Side-chain replacements in an antibody Fv designed against a Pandoraea chaperone

The target was a CesD/SycD/LcrH family type III secretion system chaperone from Pandoraea.

Target sequence: MIPSAAVDVARQQKGIEMRPEAPHSDPEDRAAFLHACARYDAGDHESAVTHLTALLRKRPLHLGALKLLGYALYEREAYALAASPLITAAMLDSEDPEPAYVAACCLIKTQDVELARSVLQAVAEISRRIPLHAEFGLRARQLLATL

Starting Fv, with the heavy chain (HC) and light chain (LC) each numbered sequentially: VH: QVQLQQSGADLVRPGASVKLSCTASGFPFFQFSMHWVKQRPEQGLEWIGRIKIRQKKTKYAPKFQDKATLTADTSSNTAYLQLSSLTSEDTAVYYCGRIWIATSWGQGTTLTVSS VL: DIVMTQSQKLMSTSVGDRVSITCKASQIISNFLAWYQQKPGQSPKPLIYLTSFRFTGVPDRFTGSGSGTDFTLTINNVQSDDLADYFCLQLSQMPLTFGAGTKLELK

The predicted pose of the binder on its target:
């Protein structure tokens, strides 16, 4: 059984809460992301993956889509595929430990233990600096202890 | 499966404050915004505001700017709506939900403000 | 604020009928429009998002259409279980705003 914490999804639903005056947002991209979120939240992770993959071909660095794609792939137990978008999201949002934590979970599932250890150490460091993320620090240290 | 469980009905006096809760399961609480909606039979549904859980950033409808305070506790996966200086106009059903993405709502909390 | 207008507050129908519920926005909201169903004592149930996409579990007889400012929820082959309040929500900009609702009842 996968813990609910290991399935944490894209931070900031910013793309879902799009405003008309957002100068960088294409309305079609906003709608595509909202559609993918709706599929994910309904439990249709396969459909979410399809729509997020299409969006990321158009917008390769869309942070919300990278996170949600990784989480949807994680829910599909496609761990090898999930790790890459999650690591990319972690690099783009260095203050959010969740994508990195889920990526480490994926790496453990694919037997990439040394890389998982390195990623979990980074999660612990982020969480130490940012009190809001203390929960992920604890989870990361607990998971490290089992490796 | 996303689930949002709200606190039970509450009866409070005018002038008091109340804190309504909404506990999330079945999705990553930390990454999502939580929205709050007020419903009265004669005035319909009114959006109160939303909180971006990770940043603790809030946005309120102008009508609720001085009435409502949204907070969240990630360790308990719980979002809160605090209503201050209660009057009979605050008697309503209050919902939490992911309304911006339009996918799920809590069961609602009935608040009665009675002198 | 964007005002969402549902011009009919009450619509009477019979089982098997086709019903159209309308919603008009005071300014262009593109396709950022959702529809909800609500029965007494229950929370709103999502039906349609982005104007025309059904949420999982919503029967095919519910369809959404429209664009810009004019939107329609169509219920084909109305069932007794469809008797409820229906309201729209615009998701284009904050504050998010709801239509006042349309009650669908049996004649």
């Amino acid at each position: 059984m996968i813990p609910s914490a290991a399935v944490d999804v894209a931070r900031q639903q910013k793309g879902i809460e799009m405003r008309p005056e957002a100068p960088h947002s294409d309305p079609e991209d906003r709608a595509a992301f909202l559609h993918a979120c709706a599929r994910y939240d309904a439990g249709d992770h396969e459909s979410a993956v399809t729509h997020l993959t299409a969006l990321l071909r158009k917008r390769p660095l869309h942070l919300g889509a990278l996170k949600l794609l990784g989480y949807a792939l994680y829910e599909r137990e496609a761990y090898a595929l999930a790790a890459s978008p999650l690591i990319t999201a972690a690099m783009l949002d260095s203050e959010d430990p969740e994508p990195a934590y889920v990526a480490a979970c994926c790496l453990i599932k694919t037997q990439d233990v040394e890389l998982a250890r390195s990623v979990l150490q980074a999660v612990a460091e982020i969480s130490r600096r940012i009190p809001l993320h203390a929960e992920f620090g604890l989870r990361a240290r607990q998971l490290l202890a089992t490796l | 499966q996303v689930q949002l469980q709200q606190s039970g009905a509450d009866l409070v006096r005018p002038g008091a404050s109340v804190k309504l809760s909404c506990t999330a399961s079945g999705f990553p609480f930390f990454q999502f915004s939580m929205h709050w909606v007020k419903q009265r039979p004669e005035q319909g549904l009114e959006w109160i505001g939303r909180i971006k859980i990770r940043q603790k950033k809030t946005k309120y409808a102008p009508k609720f700017q001085d009435k409502a305070t949204l907070t969240a506790d990630t360790s308990s996966n719980t979002a809160y709506l605090q209503l201050s200086s209660l009057t009979s106009e605050d008697t309503a059903v209050y919902y939490c939900g992911r309304i911006w993405i339009a996918t799920s709502w809590g069961q609602g909390t009935t608040l009665t403000v009675s002198s | 604020d964007i005002v969402m207008t549902q011009s009919q507050k009450l619509m009477s129908t019979s089982v098997g009928d086709r019903v159209s519920i309308t919603c008009k926005a005071s300014q262009i909201i593109s396709n950022f429009l959702a529809w909800y169903q609500q029965k007494p004592g229950q929370s709103p149930k999502p039906l349609i998002y982005l104007t025309s996409f059904r949420f999982t579990g919503v029967p095919d007889r519910f369809t959404g259409s429209g664009s810009g400012t004019d939107f329609t929820l169509t219920i084909n082959n109305v069932q007794s279980d469809d008797l409820a309040d229906y309201f729209c929500l615009q998701l284009s900009q904050m504050p998010l705003t709801f239509g006042a609702g349309t009650k669908l009842e049996l004649k």

All structures and binding effects described here were predicted by computation, and none was measured.

1. The first trial combined F to Y at HC position 32 (CDR-H1) with F to T at LC position 55 (CDR-L2). Neither phenylalanine had a steady contact with the target. The pair was expected to hurt binding, so the starting design remained the reference, the best design so far. The variant could not be placed on the target with confidence, and no lost contact explained why.

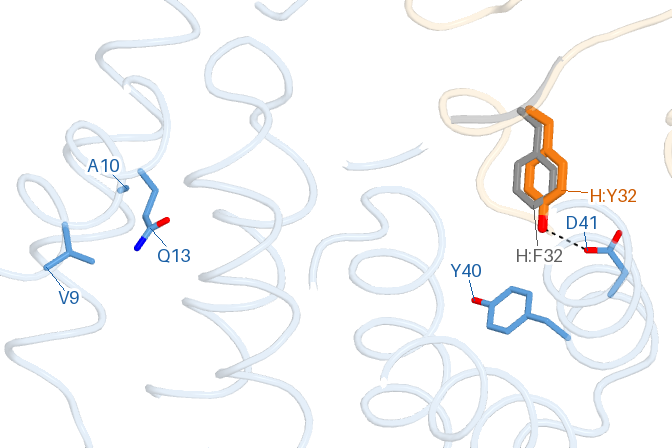
F to Y at HC position 32, with the old side chain in gray, the new one in orange, and target residues including Q13, Y40 and D41 in blue. The close-ups each come from a single predicted structure, whose polar contacts are dashed; some don't hold up in repeat predictions, and the text doesn't count them.

2. Q to V at HC position 31 (CDR-H1) was paired with R to N at HC position 98 (CDR-H3). The glutamine had hydrogen-bonded to target D96 and E98, and the arginine had formed a salt bridge with target D41. These replacements were expected to hurt and were dropped. No reliable binding geometry emerged. Valine has no polar side chain and asparagine has no charge, so either could have left target acids without a suitable partner.

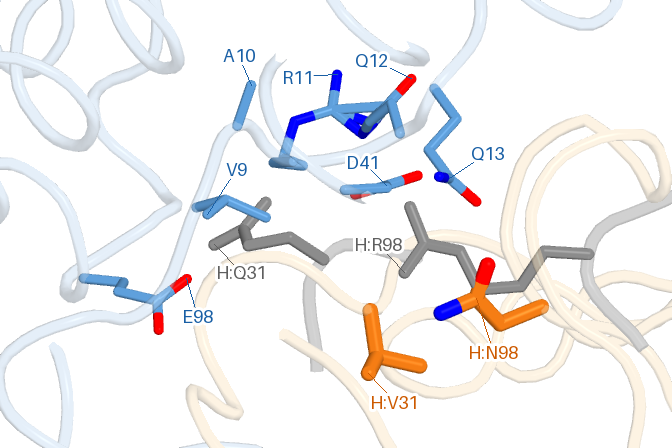
Q to V at HC position 31 and R to N at HC position 98, overlaid on the earlier pose near target Q13, D41 and E98.

3. This trial made two CDR-H1 replacements, F to V at HC position 30 and F to S at HC position 32. HC F30 had rested against target H133 and F136, while HC F32 had no consistent partner. The combination was expected to hurt, and the reference stood. The variant's placement was uncertain. Removing both rings may have cost packing against the target or within the loop.

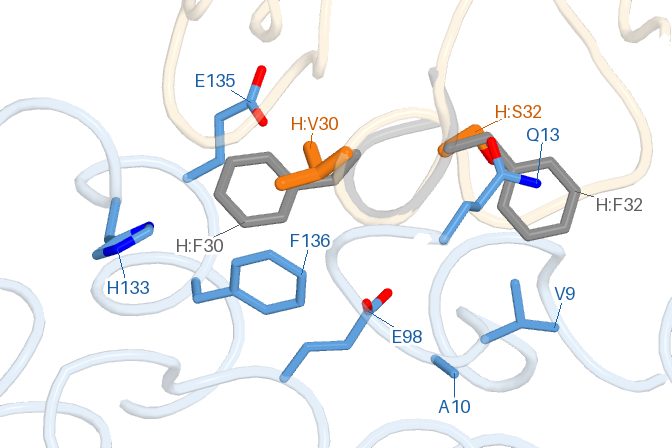
F to V at HC position 30 and F to S at HC position 32, overlaid on the earlier pose near target E98, H133 and F136.

4. S to L at HC position 33 (CDR-H1) accompanied T to S at HC position 103 (CDR-H3). HC S33 had made no lasting contact, whereas HC T103 had lain against target D41. Together they were expected to hurt, and neither was kept. Without a dependable model of the complex, crowding by leucine could not be distinguished from loss of the threonine methyl group.

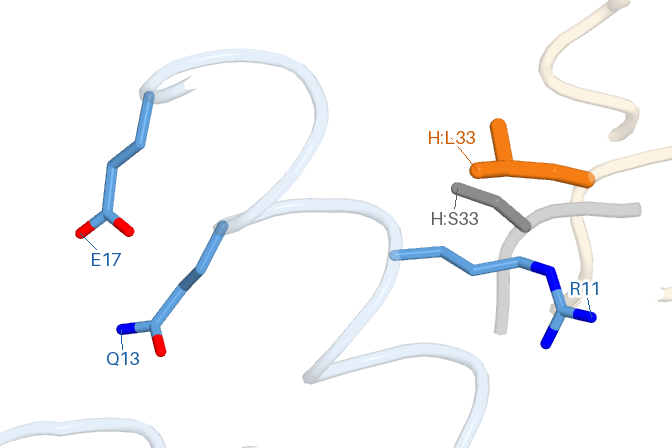
S to L at HC position 33, with target R11, Q13 and E17.

5. S to Y at LC position 30 (CDR-L1) replaced a serine that had no steady target partner. It was expected to help, and the variant became the reference. The tyrosine packed against target P27, and LC T56 gained a hydrogen bond to target R39. Aromatic rings pair well with proline, and the larger side chain probably reached a surface that serine could not.

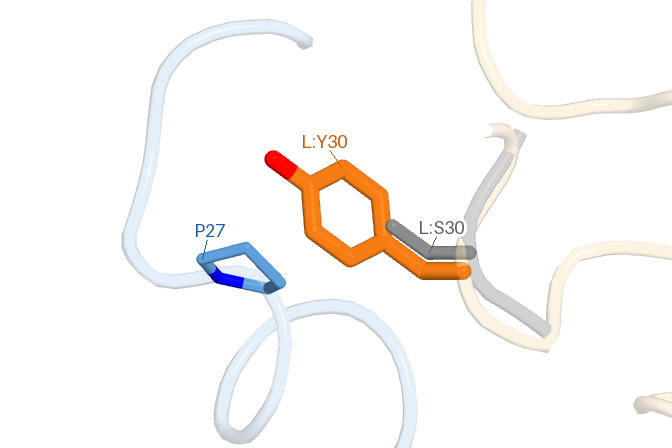
S to Y at LC position 30, with target P27.

6. L to T at LC position 50 (CDR-L2) was combined with S to G at LC position 92 (CDR-L3). The leucine had touched target A31 and H35, and the serine had made a backbone hydrogen bond to target R30. The pair was expected to hurt substantially and was discarded. No confident placement was found. Threonine may have covered the target helix poorly, or glycine may have loosened the loop that presented the hydrogen bond.

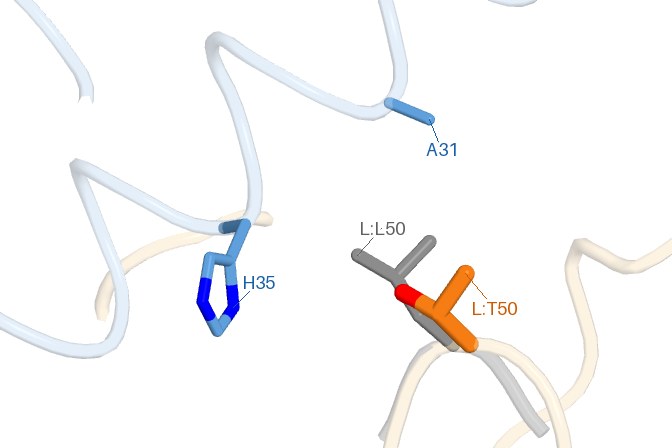
L to T at LC position 50, overlaid on the earlier pose near target A31 and H35.

7. The sole replacement was R to Y at HC position 54 (CDR-H2). The arginine had formed salt bridges with target D93 and D96, while lying near the like-charged target K67. The change was expected to hurt and was not retained. Tyrosine packed against target H133 and F136 in a shifted pose, in which HC P28 lost target Y71 and HC T103 lost its packing on target A38 and its hydrogen bond to target D41. The new aromatic contacts apparently did not compensate for these losses and the missing salt bridges.

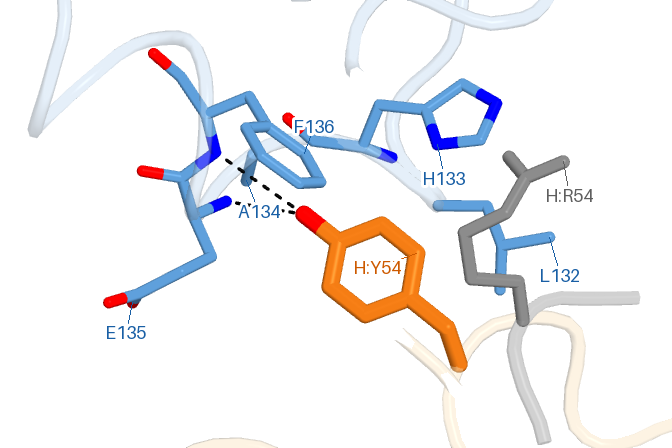
R to Y at HC position 54, with the old binder overlaid on the new pose near target H133 and F136.

8. R to D at HC position 54 was tried with L to T at LC position 50. The arginine had paired with target D93 and D96, and the leucine had covered target A31 and H35. This combination was expected to hurt severely, leaving the reference unchanged. The complex could not be modelled reliably. Aspartate was plausibly repelled by the acidic patch, although the LC replacement, shared with trial 6, could also have been responsible.

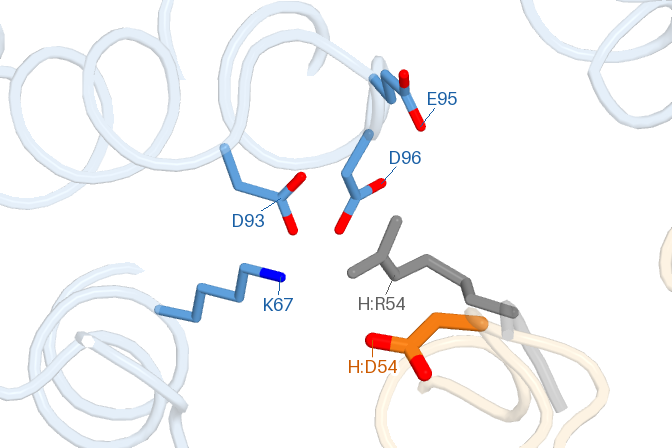
R to D at HC position 54, overlaid on the earlier pose near target K67, D93, E95 and D96.

9. R to A at HC position 98 came with F to L at LC position 32 (CDR-L1). The arginine had bridged to target D41, and the phenylalanine had nestled among target P27, R30, A31 and L34. The two were expected to hurt greatly and were set aside. No trustworthy pose resulted. Loss of the charge pair, the broad ring surface, or both was the likely cause.

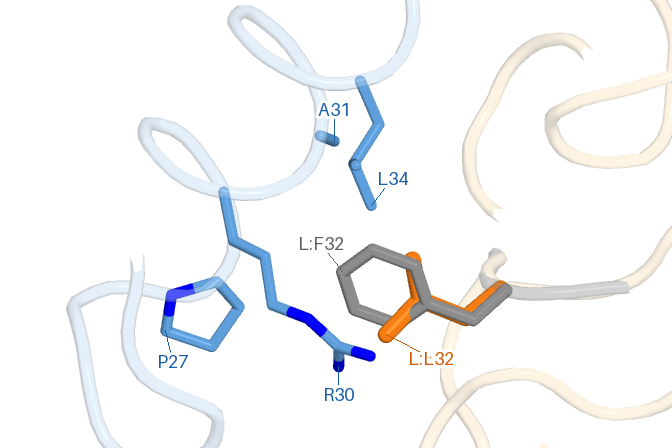
F to L at LC position 32, overlaid on the earlier pose near target P27, R30, A31 and L34.

10. In CDR-H1, P to M at HC position 28 joined Q to H at HC position 31. The proline had packed against target Y40 and Y71, and the glutamine had hydrogen-bonded to target D96 and E98. The pair was expected neither to help nor to hurt, and the reference stayed. Methionine only grazed target E98, and histidine found no regular partner. HC R54 moved away from target K67 and D93 and gained packing on target F136. The original proline and glutamine contacts therefore seemed dispensable, or were offset by this rearrangement.

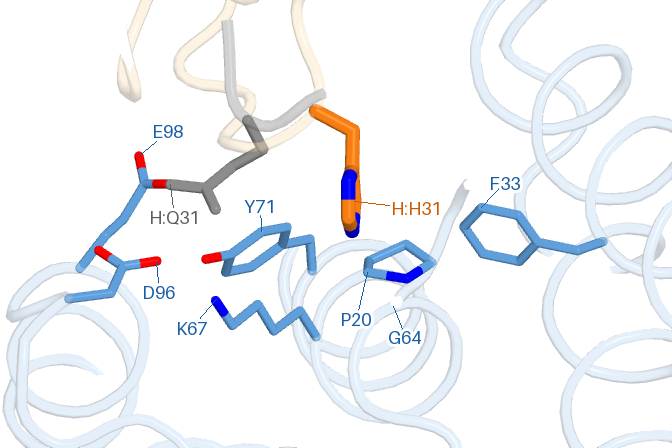
Q to H at HC position 31, with target K67, Y71, D96 and E98.

11. T to S at HC position 103 was next made alone. The threonine had packed against target A38 and D41 and hydrogen-bonded to the latter. The replacement was expected to hurt markedly, so threonine stayed. The variant had no well-defined position on the target. Because serine retains the hydroxyl, the missing methyl group probably mattered, either for packing or for holding the side chain and loop in shape.

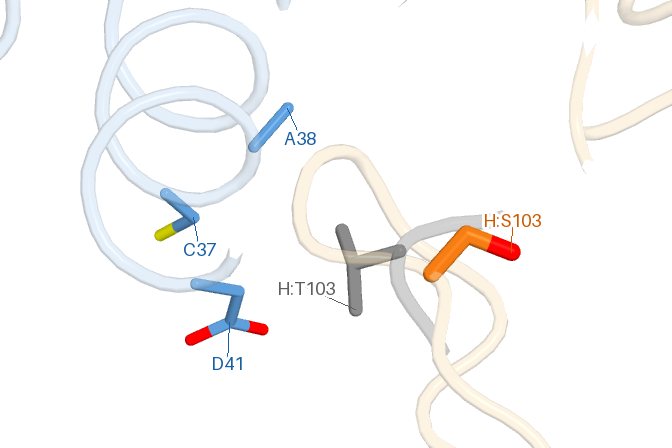
T to S at HC position 103, overlaid on the earlier pose near target C37, A38 and D41.

12. W to Y at HC position 100 (CDR-H3) altered a residue that had leaned on target R30 and L34. This was expected to help and was carried forward. Tyrosine kept the packing on target L34 as the pose shifted. HC P28 lost target Y71, HC T103 lost target A38, and HC Q31 lost its hydrogen bond to target E98. These contacts did not explain the gain, though the smaller ring may have let the Fv settle more comfortably.

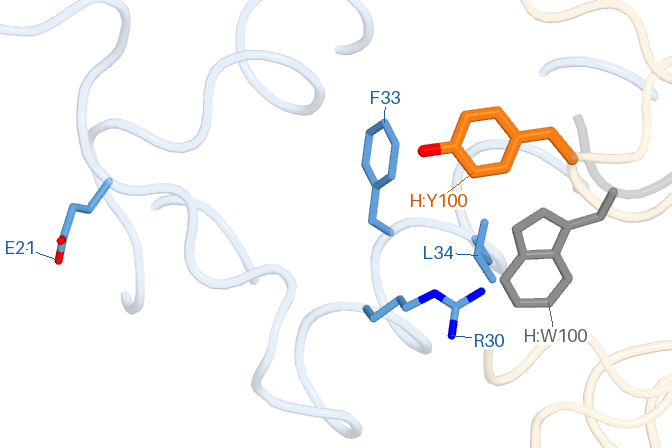
W to Y at HC position 100, with target E21, R30, F33 and L34.

13. F to Y at HC position 29 (CDR-H1) was coupled with F to Y at LC position 53 (CDR-L2). The old rings had contacted target Y71 and H35, respectively. Jointly the replacements were expected to help, and both entered the reference. LC Y53 stayed on target H35, HC Y29 had no steady contact, and HC R54 reached target F136 in a shifted pose. The benefit may have come from repositioning, and neither new hydroxyl could be credited alone.

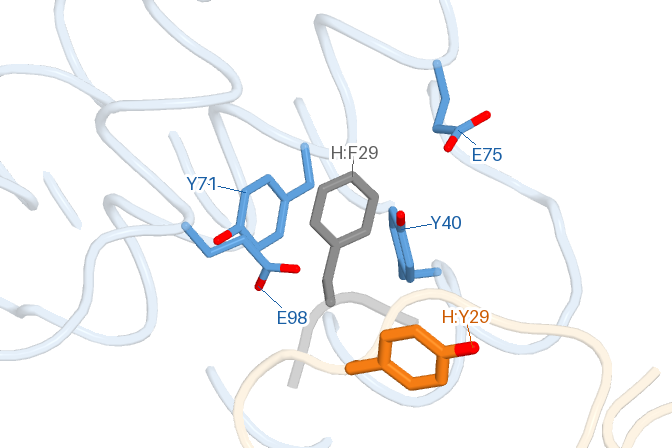
F to Y at HC position 29, with target Y40, Y71, E75 and E98.

14. P to R at HC position 28 was made with Y to N at LC position 30. The proline had only brushed target Y40 and E75, while the tyrosine had rested on target P27. The trial was expected to make little difference, and neither replacement was adopted. Arginine formed a salt bridge with target E75, and HC Y29 gained packing on target Y71, Y74 and V102, but asparagine scarcely reached target P27. Gains on one chain may have cancelled a loss on the other.

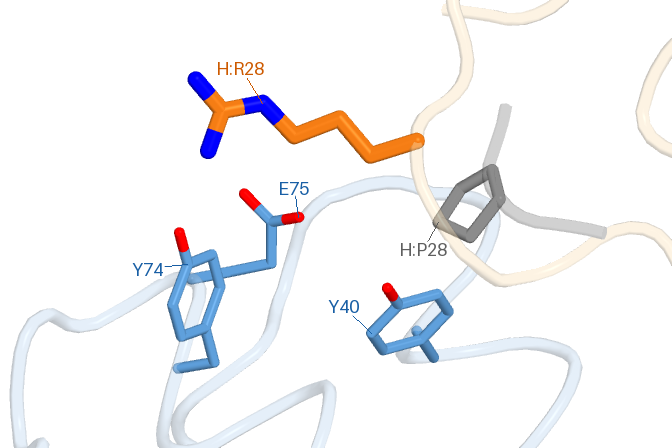
P to R at HC position 28, with target Y40, Y74 and E75.

15. F to G at HC position 30 was paired with L to V at LC position 91 (CDR-L3). The phenylalanine had by now sat against target Y40, L68 and Y71, and the leucine had made a backbone hydrogen bond to target R30. The pair was expected to help and gave a new reference. In the shifted pose, glycine made a backbone hydrogen bond to target E98, HC Y29 packed against target Y71, Y74 and E98, and valine preserved the bond to target R30. Removing one ring probably made room for its neighbour, although a contribution from valine could not be excluded.

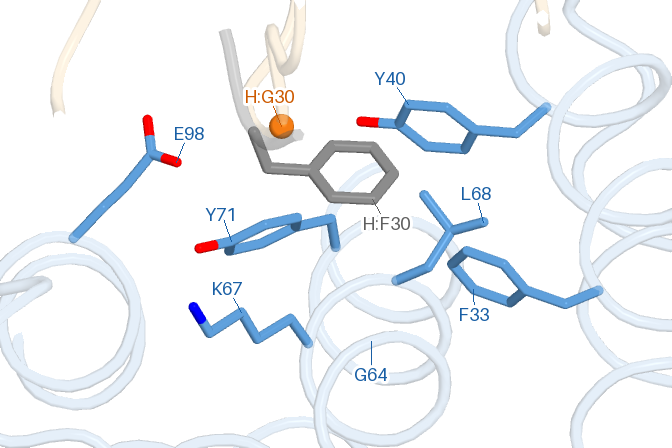
F to G at HC position 30, with target Y40, L68, Y71 and E98.

16. K to Q at HC position 56 (CDR-H2) replaced a lysine with no persistent target contact. Binding was expected to stay about the same, and lysine was retained. Glutamine packed against target L132, but this contact between a polar side chain and a leucine apparently added little.

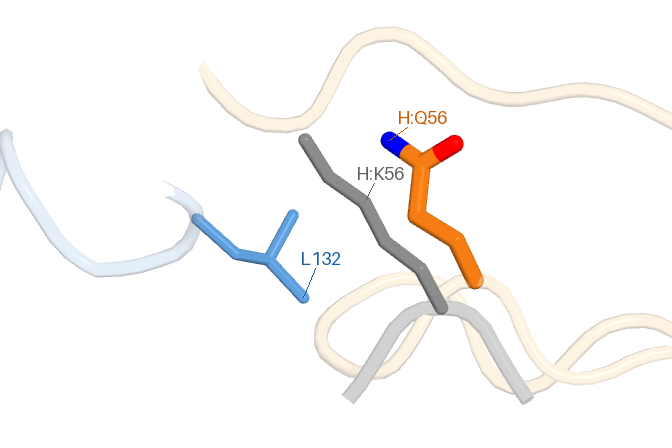
K to Q at HC position 56, with target L132.

17. N to V at LC position 31 (CDR-L1) changed a residue in only glancing contact with target A31. No appreciable effect was expected, and the reference was kept. Valine touched the same alanine just as lightly, suggesting that neither side chain engaged it enough for polarity to matter.

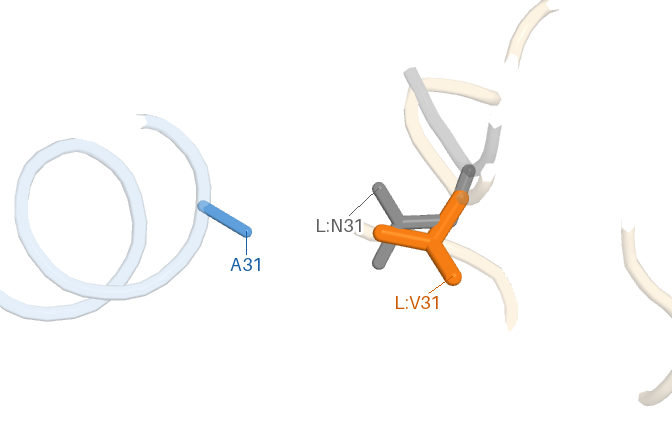
N to V at LC position 31, with target A31.

The best design overall came from trial 15. Its HC carried F to Y at position 29, F to G at position 30 and W to Y at position 100. Its LC carried S to Y at position 30, F to Y at position 53 and L to V at position 91. Together these were expected to help greatly relative to the start, and the interface was modelled with moderate confidence.

Final sequence: VH: QVQLQQSGADLVRPGASVKLSCTASGFPYGQFSMHWVKQRPEQGLEWIGRIKIRQKKTKYAPKFQDKATLTADTSSNTAYLQLSSLTSEDTAVYYCGRIYIATSWGQGTTLTVSS VL: DIVMTQSQKLMSTSVGDRVSITCKASQIIYNFLAWYQQKPGQSPKPLIYLTSYRFTGVPDRFTGSGSGTDFTLTINNVQSDDLADYFCLQVSQMPLTFGAGTKLELK

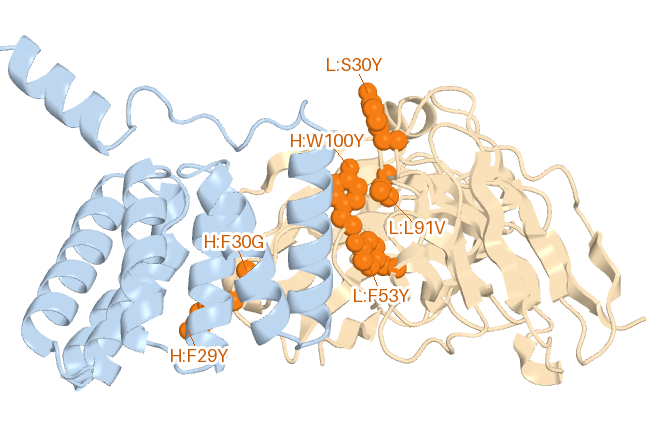
The whole final complex, with the target in pale blue, the binder in pale orange and the side chains that differ from the start as orange spheres.

The predictions favored aromatic and hydrophobic cover along the target helix from P27 to A38. LC Y30 met target P27, LC F32 and L50 covered target A31 and L34, and LC Y49 and Y53 lay against target H35. Tyrosine was preferred to tryptophan at HC position 100, where it ultimately hydrogen-bonded to target R30, which also made backbone hydrogen bonds with LC V91 and S92. In CDR-H1, the favored arrangement placed HC Y29 against target Y71, Y74 and V102, with glycine beside it at HC position 30.

Opposite the target's acids, the predictions favored arginine, with HC R98 pairing with target D41 and HC R54 with target D96 and E98. They argued most directly against tyrosine at HC position 54 and serine at HC position 103, although that threonine had no steady contact in the final model. Replacing HC F32, HC R98, LC F32 or LC L50 also looked unfavorable, but was tested only alongside other changes.